Interviewer: The target is a DUF1801 domain-containing protein from Macrococcus: MNQETVYMDEFVSKLCDDKRTQFQQLYQLFKETSGYEGVLWGPSMVGFGEYHYEIDEKFEGDAPLVAFAIKKNKISLYLAPDNDERDVLLKSLGKHTVGKTCVYINQIEDIDTEVLKALIKSTMQYLKKKYQKT

The starting nanobody, numbered sequentially, is: QVQLQESGGGLVQAGGSLRLSCAVSGSTDDIEITDWYRQAPGKQRELVASLLDGVIELYADSVKGRFTITRDNAKNTVYLQMNSLKPEDTAVYYCHAASDLEDSYEGDYDYWGQGTQVTVSS

Predicted structure:
């Protein structure tokens, strides 16, 4: 059992019942759609896959291909903001707010989960094409 | 309002290390981005490292592999660990915090610390 699995179980056990249900539904949806197990990226972000990005050949970093985080008052969806298909798909997602980098929802019941699956697939394809040659 | 307080700057020999701290206080629920910038004498302020939601790290190529940005959520403090320091790293380092939300226009959620001096001698 790796250390990340232990932290995931502890994190989930501390969620209140309605947030735990949201977490479990999102985790399963992201896992099945992405084909990756979720990994905690810090205190609350659950990441699926990983890539290395570069911005303007001056900045670089590592990030999950897709991720979600259950926050106090919102759910953050980490879906690459520079993917043109994202904005098209978001029109059909349901109730959400768009930030500079993330998409925010209040609860999974407010959105069309088939559109979320399409967003996940689109994001992963975009990032793999942009950053993962071959 | 959000308040940022930097510490940990100082004088260090080339090849040495420093750890900058940025204590973040106030109404932080809408702060998703925390960064370190630096400004050397006669130069424009430049982004050094960025942290989205305490976990997604971005680094300037000039500091990659030498600097690490992290957050301690219990202390609400962002750190910049600076290793293998070079004289060209000499600058005032600024902590910066911002909201990710698009309805944050005209710098409404754009907060800066006072800066901390880092001087690397040869």
């Amino acid at each position: 059992m790796n250390q990340e699995t232990v932290y995931m179980d502890e994190f989930v056990s501390k969620l209140c019942d309605d947030k735990r249900t949201q977490f479990q539904q999102l985790y399963q949806l992201f896992k099945e759609t992405s084909g990756y197990e979720g990994v905690l990226w810090g205190p609350s972000m659950v990441g699926f896959g990983e890539y290395h990005y570069e911005i303007d050949e001056k900045f670089e970093g590592d990030a999950p291909l897709v991720a979600f985080a259950i926050k106090k008052n919102k759910i953050s969806l980490y879906l690459a903001p520079d993917n043109d298909e994202r904005d098209v798909l978001l029109k059909s997602l349901g109730k959400h707010t768009v930030g500079k980098t993330c998409v925010y929802i209040n609860q999974i019941e407010d959105i069309d989960t088939e559109v979320l699956k399409a967003l996940i697939k689109s994001t992963m394809q975009y990032l793999k094409k942009k950053y993962q040659k071959t | 309002q959000v308040q940022l307080q930097e510490s940990g700057g100082g004088l260090v020999q080339a090849g040495g290390s420093l750890r900058l701290s940025c204590a973040v206080s106030g109404s932080t629920d809408d702060i998703e981005i925390t960064d370190w910038y630096r400004q050397a004498p006669g130069k424009q302020r430049e982004l050094v490292a960025s942290l989205l939601d305490g976990v997604i790290e971005l680094y300037a190529d000039s500091v990659k592999g030498r600097f690490t940005i992290t957050r301690d959520n219990a202390k609400n403090t962002v750190y910049l660990q600076m290793n293998s320091l070079k004289p060209e790293d000499t600058a005032v380092y600024y902590c910066h915090a911002a909201s990710d939300l698009e309805d944050s226009y005209e710098g409404d959620y754009d907060y800066w610390g006072q800066g901390t001096q880092v001087t690397v001698s040869s």

Designer: The structures and binding effects are all predictions, not measurements, and could be mistaken.

Interviewer: Say we put asparagine in place of the binder's Asp29, which grazes target Asn73. Gain, loss, or no real change in binding?

Designer: No real change is predicted. Asn29 makes no lasting contact, so the charge seems dispensable here. The starting sequence remains the working design.

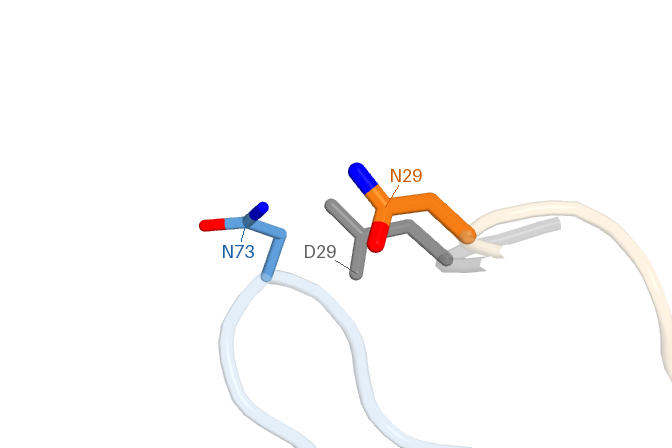
Asparagine in place of Asp29 near target Asn73, with the old side chain gray, the new one orange and target residues blue. These views use one predicted model apiece and draw its polar contacts as dashes; the text follows the consensus of the predictions, so the two can differ.

Interviewer: Next come arginine in place of Glu32, valine for Leu52, phenylalanine for Ile56 and leucine for Asp100. On the target, Glu32 pairs with Lys74, Leu52 touches Tyr78, Ile56 meets Trp41, Met45 and Ala63, and Asp100 hydrogen bonds to Lys100, Thr101, Cys102 and Tyr104. Weaker or stronger?

Designer: Much weaker, by prediction, with no reliable placement of the binder. Arginine may repel target Lys74, and leucine's side chain cannot hydrogen bond, but no swap is isolated.

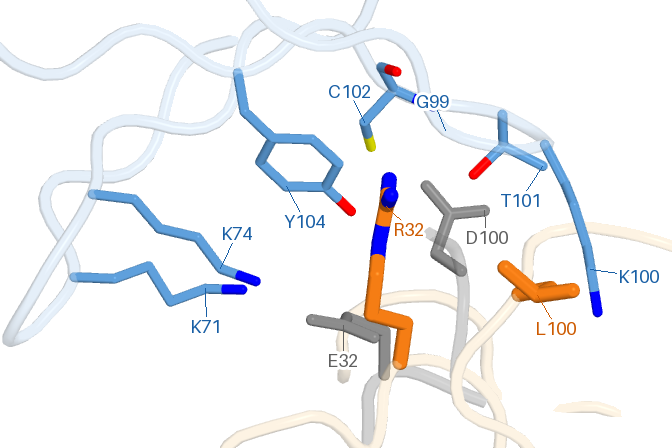
Leucine for Asp100 and arginine for Glu32, overlaid on the earlier pose, near target Lys74, Lys100, Thr101 and Tyr104.

Interviewer: Does valine in place of Ser99, a CDR3 residue just brushing target Lys100, improve binding?

Designer: No, predicted binding worsens, and the pose becomes uncertain. That faint contact doesn't explain it; perhaps branched valine distorts the loop carrying the binder's Asp100.

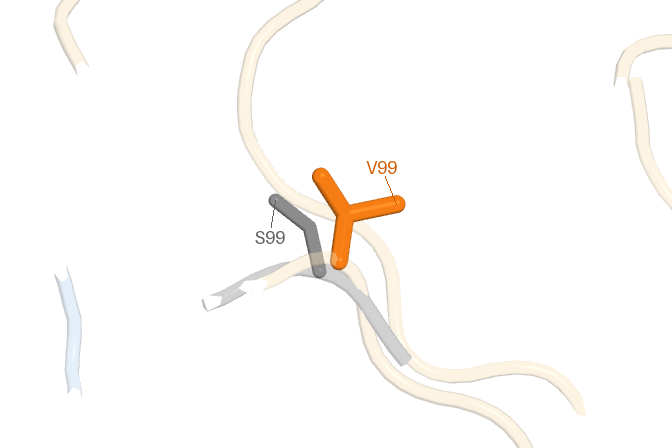
Valine in place of the binder's Ser99.

Interviewer: Take serine in place of both Glu32 and Tyr59, valine for Leu52 and asparagine for Asp100. Tyr59 bonds backbone to backbone with target Glu60, while the others hold the target's Lys74, Tyr78 and Lys100 loop. What happens to binding?

Designer: It is predicted to weaken sharply, leaving no dependable pose. Losing two well-partnered acidic groups is a plausible cause, though the four effects can't be separated.

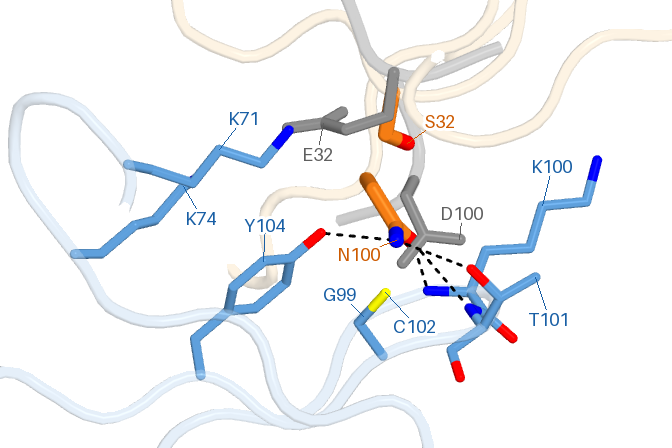
Asparagine for Asp100 and serine for Glu32, near target Lys74, Lys100, Thr101 and Tyr104.

Interviewer: Say we put aspartate in place of Tyr105, which sits in CDR3 without a stable target contact. Gain, loss, or no real change?

Designer: No real change is expected. Aspartate finds no partner either, which probably explains the tolerance.

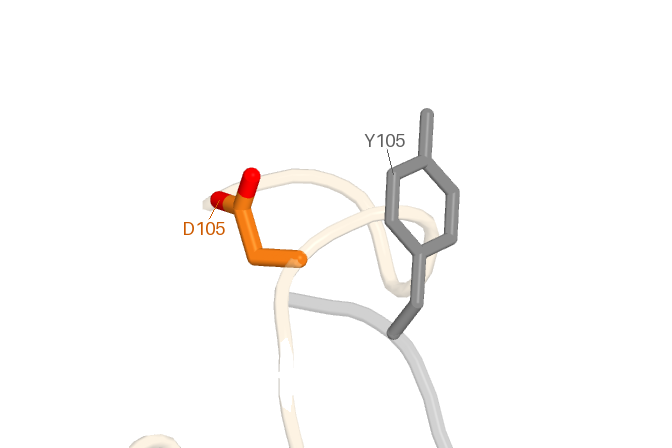
Aspartate in place of the binder's Tyr105.

Interviewer: This round has leucine in place of Ile56, isoleucine for both Tyr59 and Glu102, and aspartate for Glu106. Ile56 rests on the target's Trp41 patch, Tyr59 bonds to its Glu60, Glu102 touches its Val98 and Gly99, and Glu106 is unengaged. Weaker or stronger than the working design?

Designer: Stronger, the prediction says, and all four swaps carry forward. Leu56 keeps the patch and reaches target Tyr78, Ile59 adds packing against target Glu60, Ile102 touches target Gly99, and Asp106 stays free. Better nonpolar fit may be responsible, but this round credits no single swap.

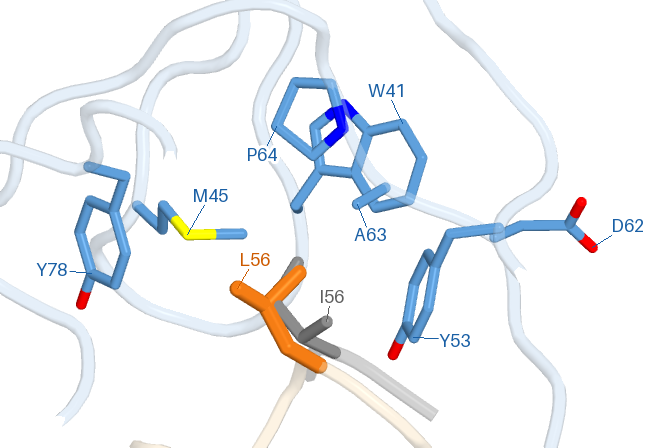
Leucine in place of Ile56, among target Trp41, Met45, Ala63 and Tyr78.

Interviewer: Does glutamate in place of Asp108, another unengaged CDR3 residue, improve binding?

Designer: No, it's computed to be roughly neutral and isn't kept. Glu108 gains no contact. A salt bridge the working design now shows, from binder Asp29 to target Lys72, disappears at little apparent cost.

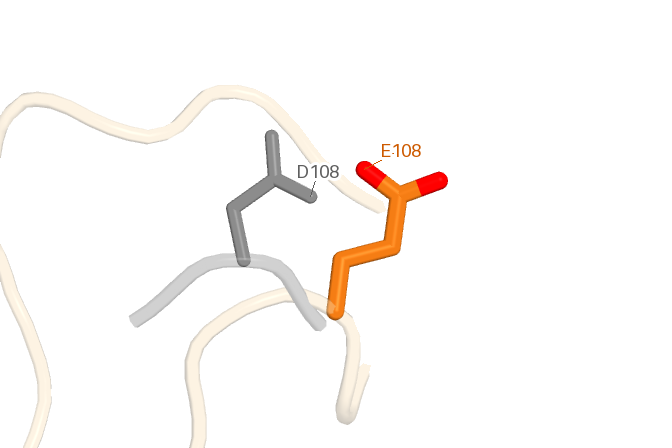
Glutamate in place of Asp108, with the old binder overlaid on the new pose.

Interviewer: Neighbouring Tyr109 also lacks a lasting target contact. What does leucine in its place do?

Designer: Nothing notable; predicted binding holds steady. Leucine is equally uninvolved, and tyrosine stays.

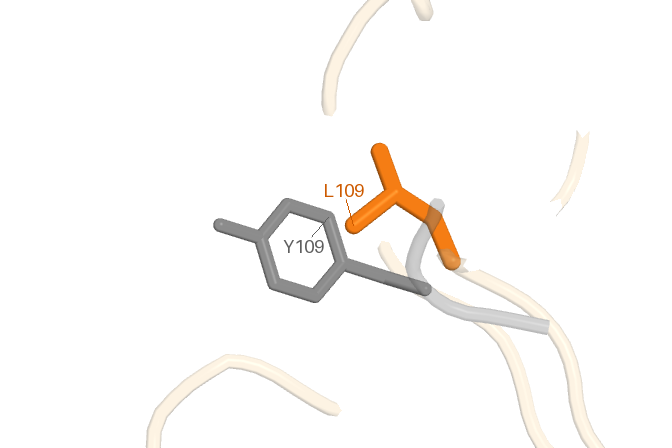
Leucine in place of the binder's Tyr109.

Interviewer: Say we combine methionine in place of Asp29, glutamine for Glu57, asparagine for Ile59 and lysine for Ser99. The old residues, in order, pair with target Lys72, bond through the backbone to its Tyr53, hold its Glu60 and graze its Lys100. Gain, loss, or no real change?

Designer: A predicted loss. Both backbone bonds survive and Lys99 still only grazes, but Met29 loses the salt bridge, Asn59 loses its packing, and binder Leu56 leaves target Tyr78. Thinner packing may matter more, since that bridge seemed expendable earlier.

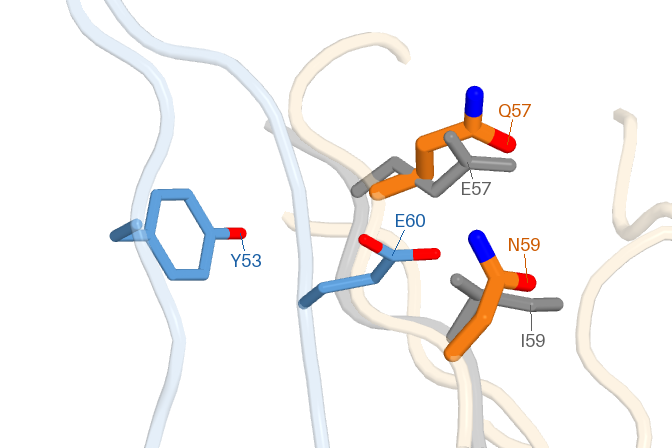
Glutamine for Glu57 and asparagine for Ile59, beside target Tyr53 and Glu60.

Interviewer: Would leucine in place of the binder's unengaged Tyr105 make binding weaker or stronger?

Designer: Probably neither; the predictions are roughly equal, so tyrosine stays. Like aspartate, leucine makes no stable contact, suggesting this position lies outside the interface.

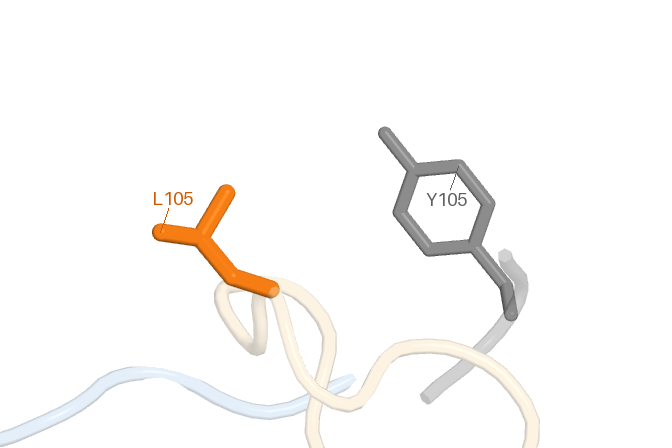
Leucine in place of Tyr105, with the old binder overlaid on the new pose.

Interviewer: Leu52 in CDR2 lies against target Tyr78 and Thr101. Does threonine in its place improve binding?

Designer: No, predicted binding is worse, and the pose is too uncertain to read. Threonine may be too short and polar to cover that surface. Valine, also short, appeared here in two losing combinations.

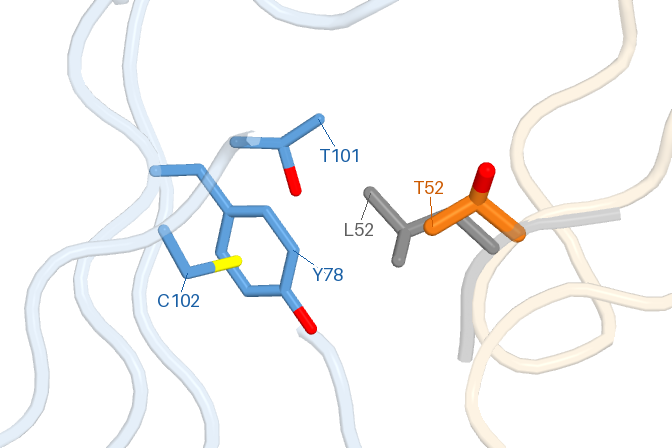
Threonine in place of Leu52, near target Tyr78, Thr101 and Cys102.

Interviewer: What does threonine in place of Leu58 do? That CDR2 leucine nestles against target Tyr53, Ile55 and Phe59.

Designer: It strengthens predicted binding and joins the working design. Thr58 still touches target Tyr53 and now hydrogen bonds to it, which plausibly outweighs the reduced nonpolar contact. The binder's Asp29 again loses its salt bridge.

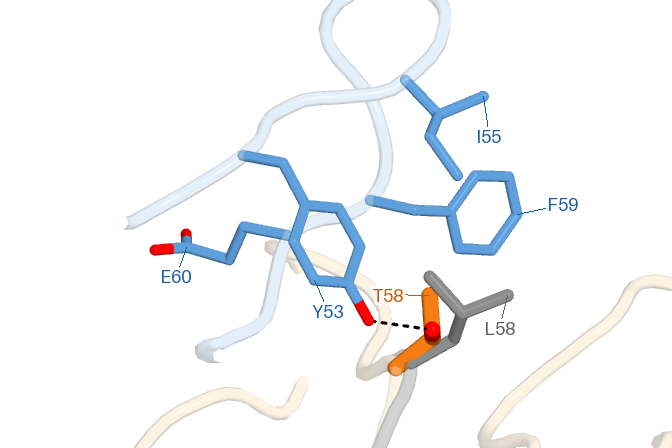
Threonine in place of Leu58, near target Tyr53, Ile55 and Phe59.

Interviewer: Say we put glutamine in place of Val55, which sits in CDR2 against target Trp41 and Met45. Gain, loss, or no real change?

Designer: A large predicted loss. Gln55 hydrogen bonds to the target's Trp41 backbone, and binder Asp53 gains packing against target Tyr78. However, the binder's Thr58 and Ile59 lose packing, and its Ser99 loses a backbone bond to target Lys100. One new hydrogen bond apparently can't repay putting an amide on a greasy patch.

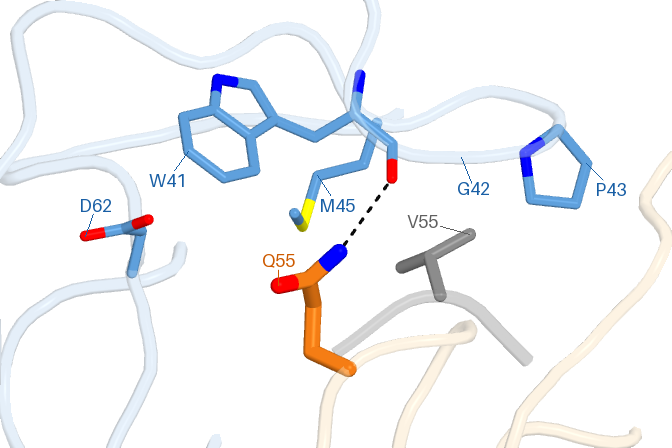
Glutamine in place of Val55, near target Trp41, Gly42 and Met45.

Interviewer: Now tryptophan in place of Leu56, isoleucine for Thr58, glutamine for Asp100 and glutamate for Leu101. Leu56 covers the target's Trp41 patch, Thr58 bonds to its Tyr53, and Asp100 grips its Lys100 loop, which Leu101 skims. Weaker or stronger?

Designer: Far weaker, as modelled, with no trustworthy pose. Tryptophan may crowd the patch, isoleucine lacks the hydroxyl, and glutamine may fit the loop poorly. Any of the four could contribute.

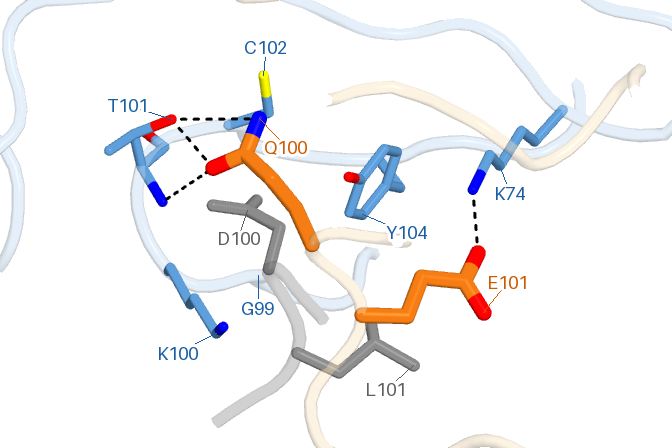
Glutamine for Asp100 and glutamate for Leu101, near target Lys100, Thr101 and Tyr104.

Interviewer: Consider isoleucine in place of Leu56, proline for Glu57, alanine for Thr58 and tyrosine for Ile102. Leu56 covers that same patch, the next two bond to target Tyr53, and Ile102 lies along target Val98 to Lys100. Does binding improve?

Designer: No, it's predicted to worsen. Ile56 keeps the patch and Pro57 the backbone bond. Ala58 touches target Tyr53 and Phe59 without a hydrogen bond, Tyr102 misses target Val98, and binder Ile59 loses packing. The missing hydroxyl is one suspect among several.

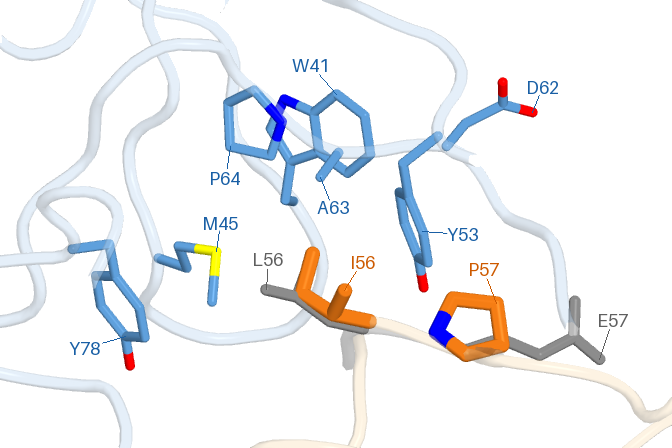
Isoleucine for Leu56 and proline for Glu57, near target Trp41, Met45 and Tyr53.

Interviewer: What does alanine in place of Glu57 do, given that the glutamate holds target Tyr53 through its backbone?

Designer: It strengthens predicted binding and is kept. Ala57 makes the same bond, so the contacts don't explain the gain. Shedding an unpaired charge might help.

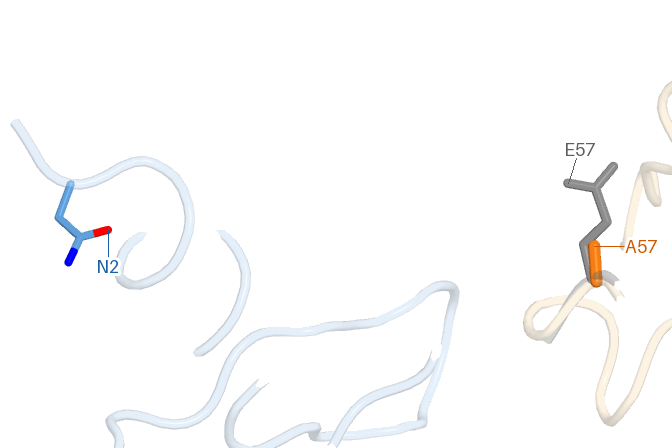
Alanine in place of Glu57, with target Asn2.

Interviewer: Say we restore tyrosine in place of Ile59, whose backbone bonds to target Glu60. Gain, loss, or no real change?

Designer: A predicted loss, so isoleucine stays. The backbone bond persists, leaving the cause unclear, though branched isoleucine may favor the extended shape that pairing needs.

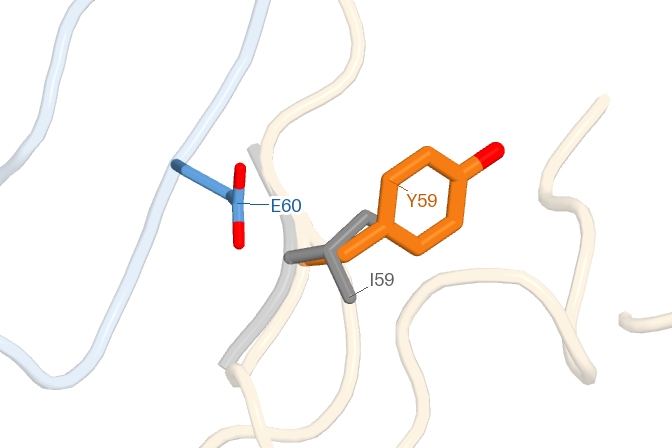
Tyrosine in place of Ile59, beside target Glu60.

Interviewer: Which design comes out best?

Designer: The one carrying Leu56, Ala57, Thr58, Ile59, Ile102 and Asp106: QVQLQESGGGLVQAGGSLRLSCAVSGSTDDIEITDWYRQAPGKQRELVASLLDGVLATIADSVKGRFTITRDNAKNTVYLQMNSLKPEDTAVYYCHAASDLIDSYDGDYDYWGQGTQVTVSS

It is predicted to bind far better than the start, with moderate confidence in its interface.

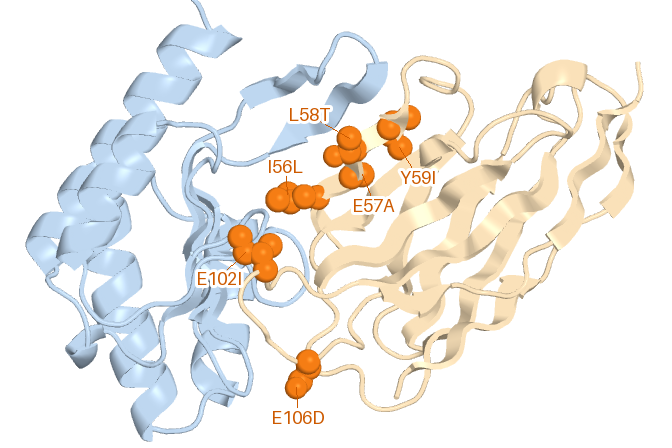
The final complex, with the target pale blue, the binder pale orange and changed side chains as orange spheres.

Interviewer: So what does this target want from a binder?

Designer: The predictions favor a CDR2 with nonpolar Val55 and Leu56 against target Trp41 and Met45, and leucine retained at 52. They prefer small Ala57, a hydroxyl at 58 for target Tyr53, and isoleucine at 59, whose backbone pairs with target Glu60. The framework adds contacts with target Lys58 to Glu60.

They also favor keeping the binder's Glu32 and Asp53 opposite target Lys74 and Lys71, and its Asp100 bonded into the target's Lys100 loop, though none of these acids is swapped alone. Single swaps at binder positions 105, 108 and 109 offer little. The predictions argue against glutamine at 55, threonine at 52, valine at 99, and replacing several anchoring residues at once.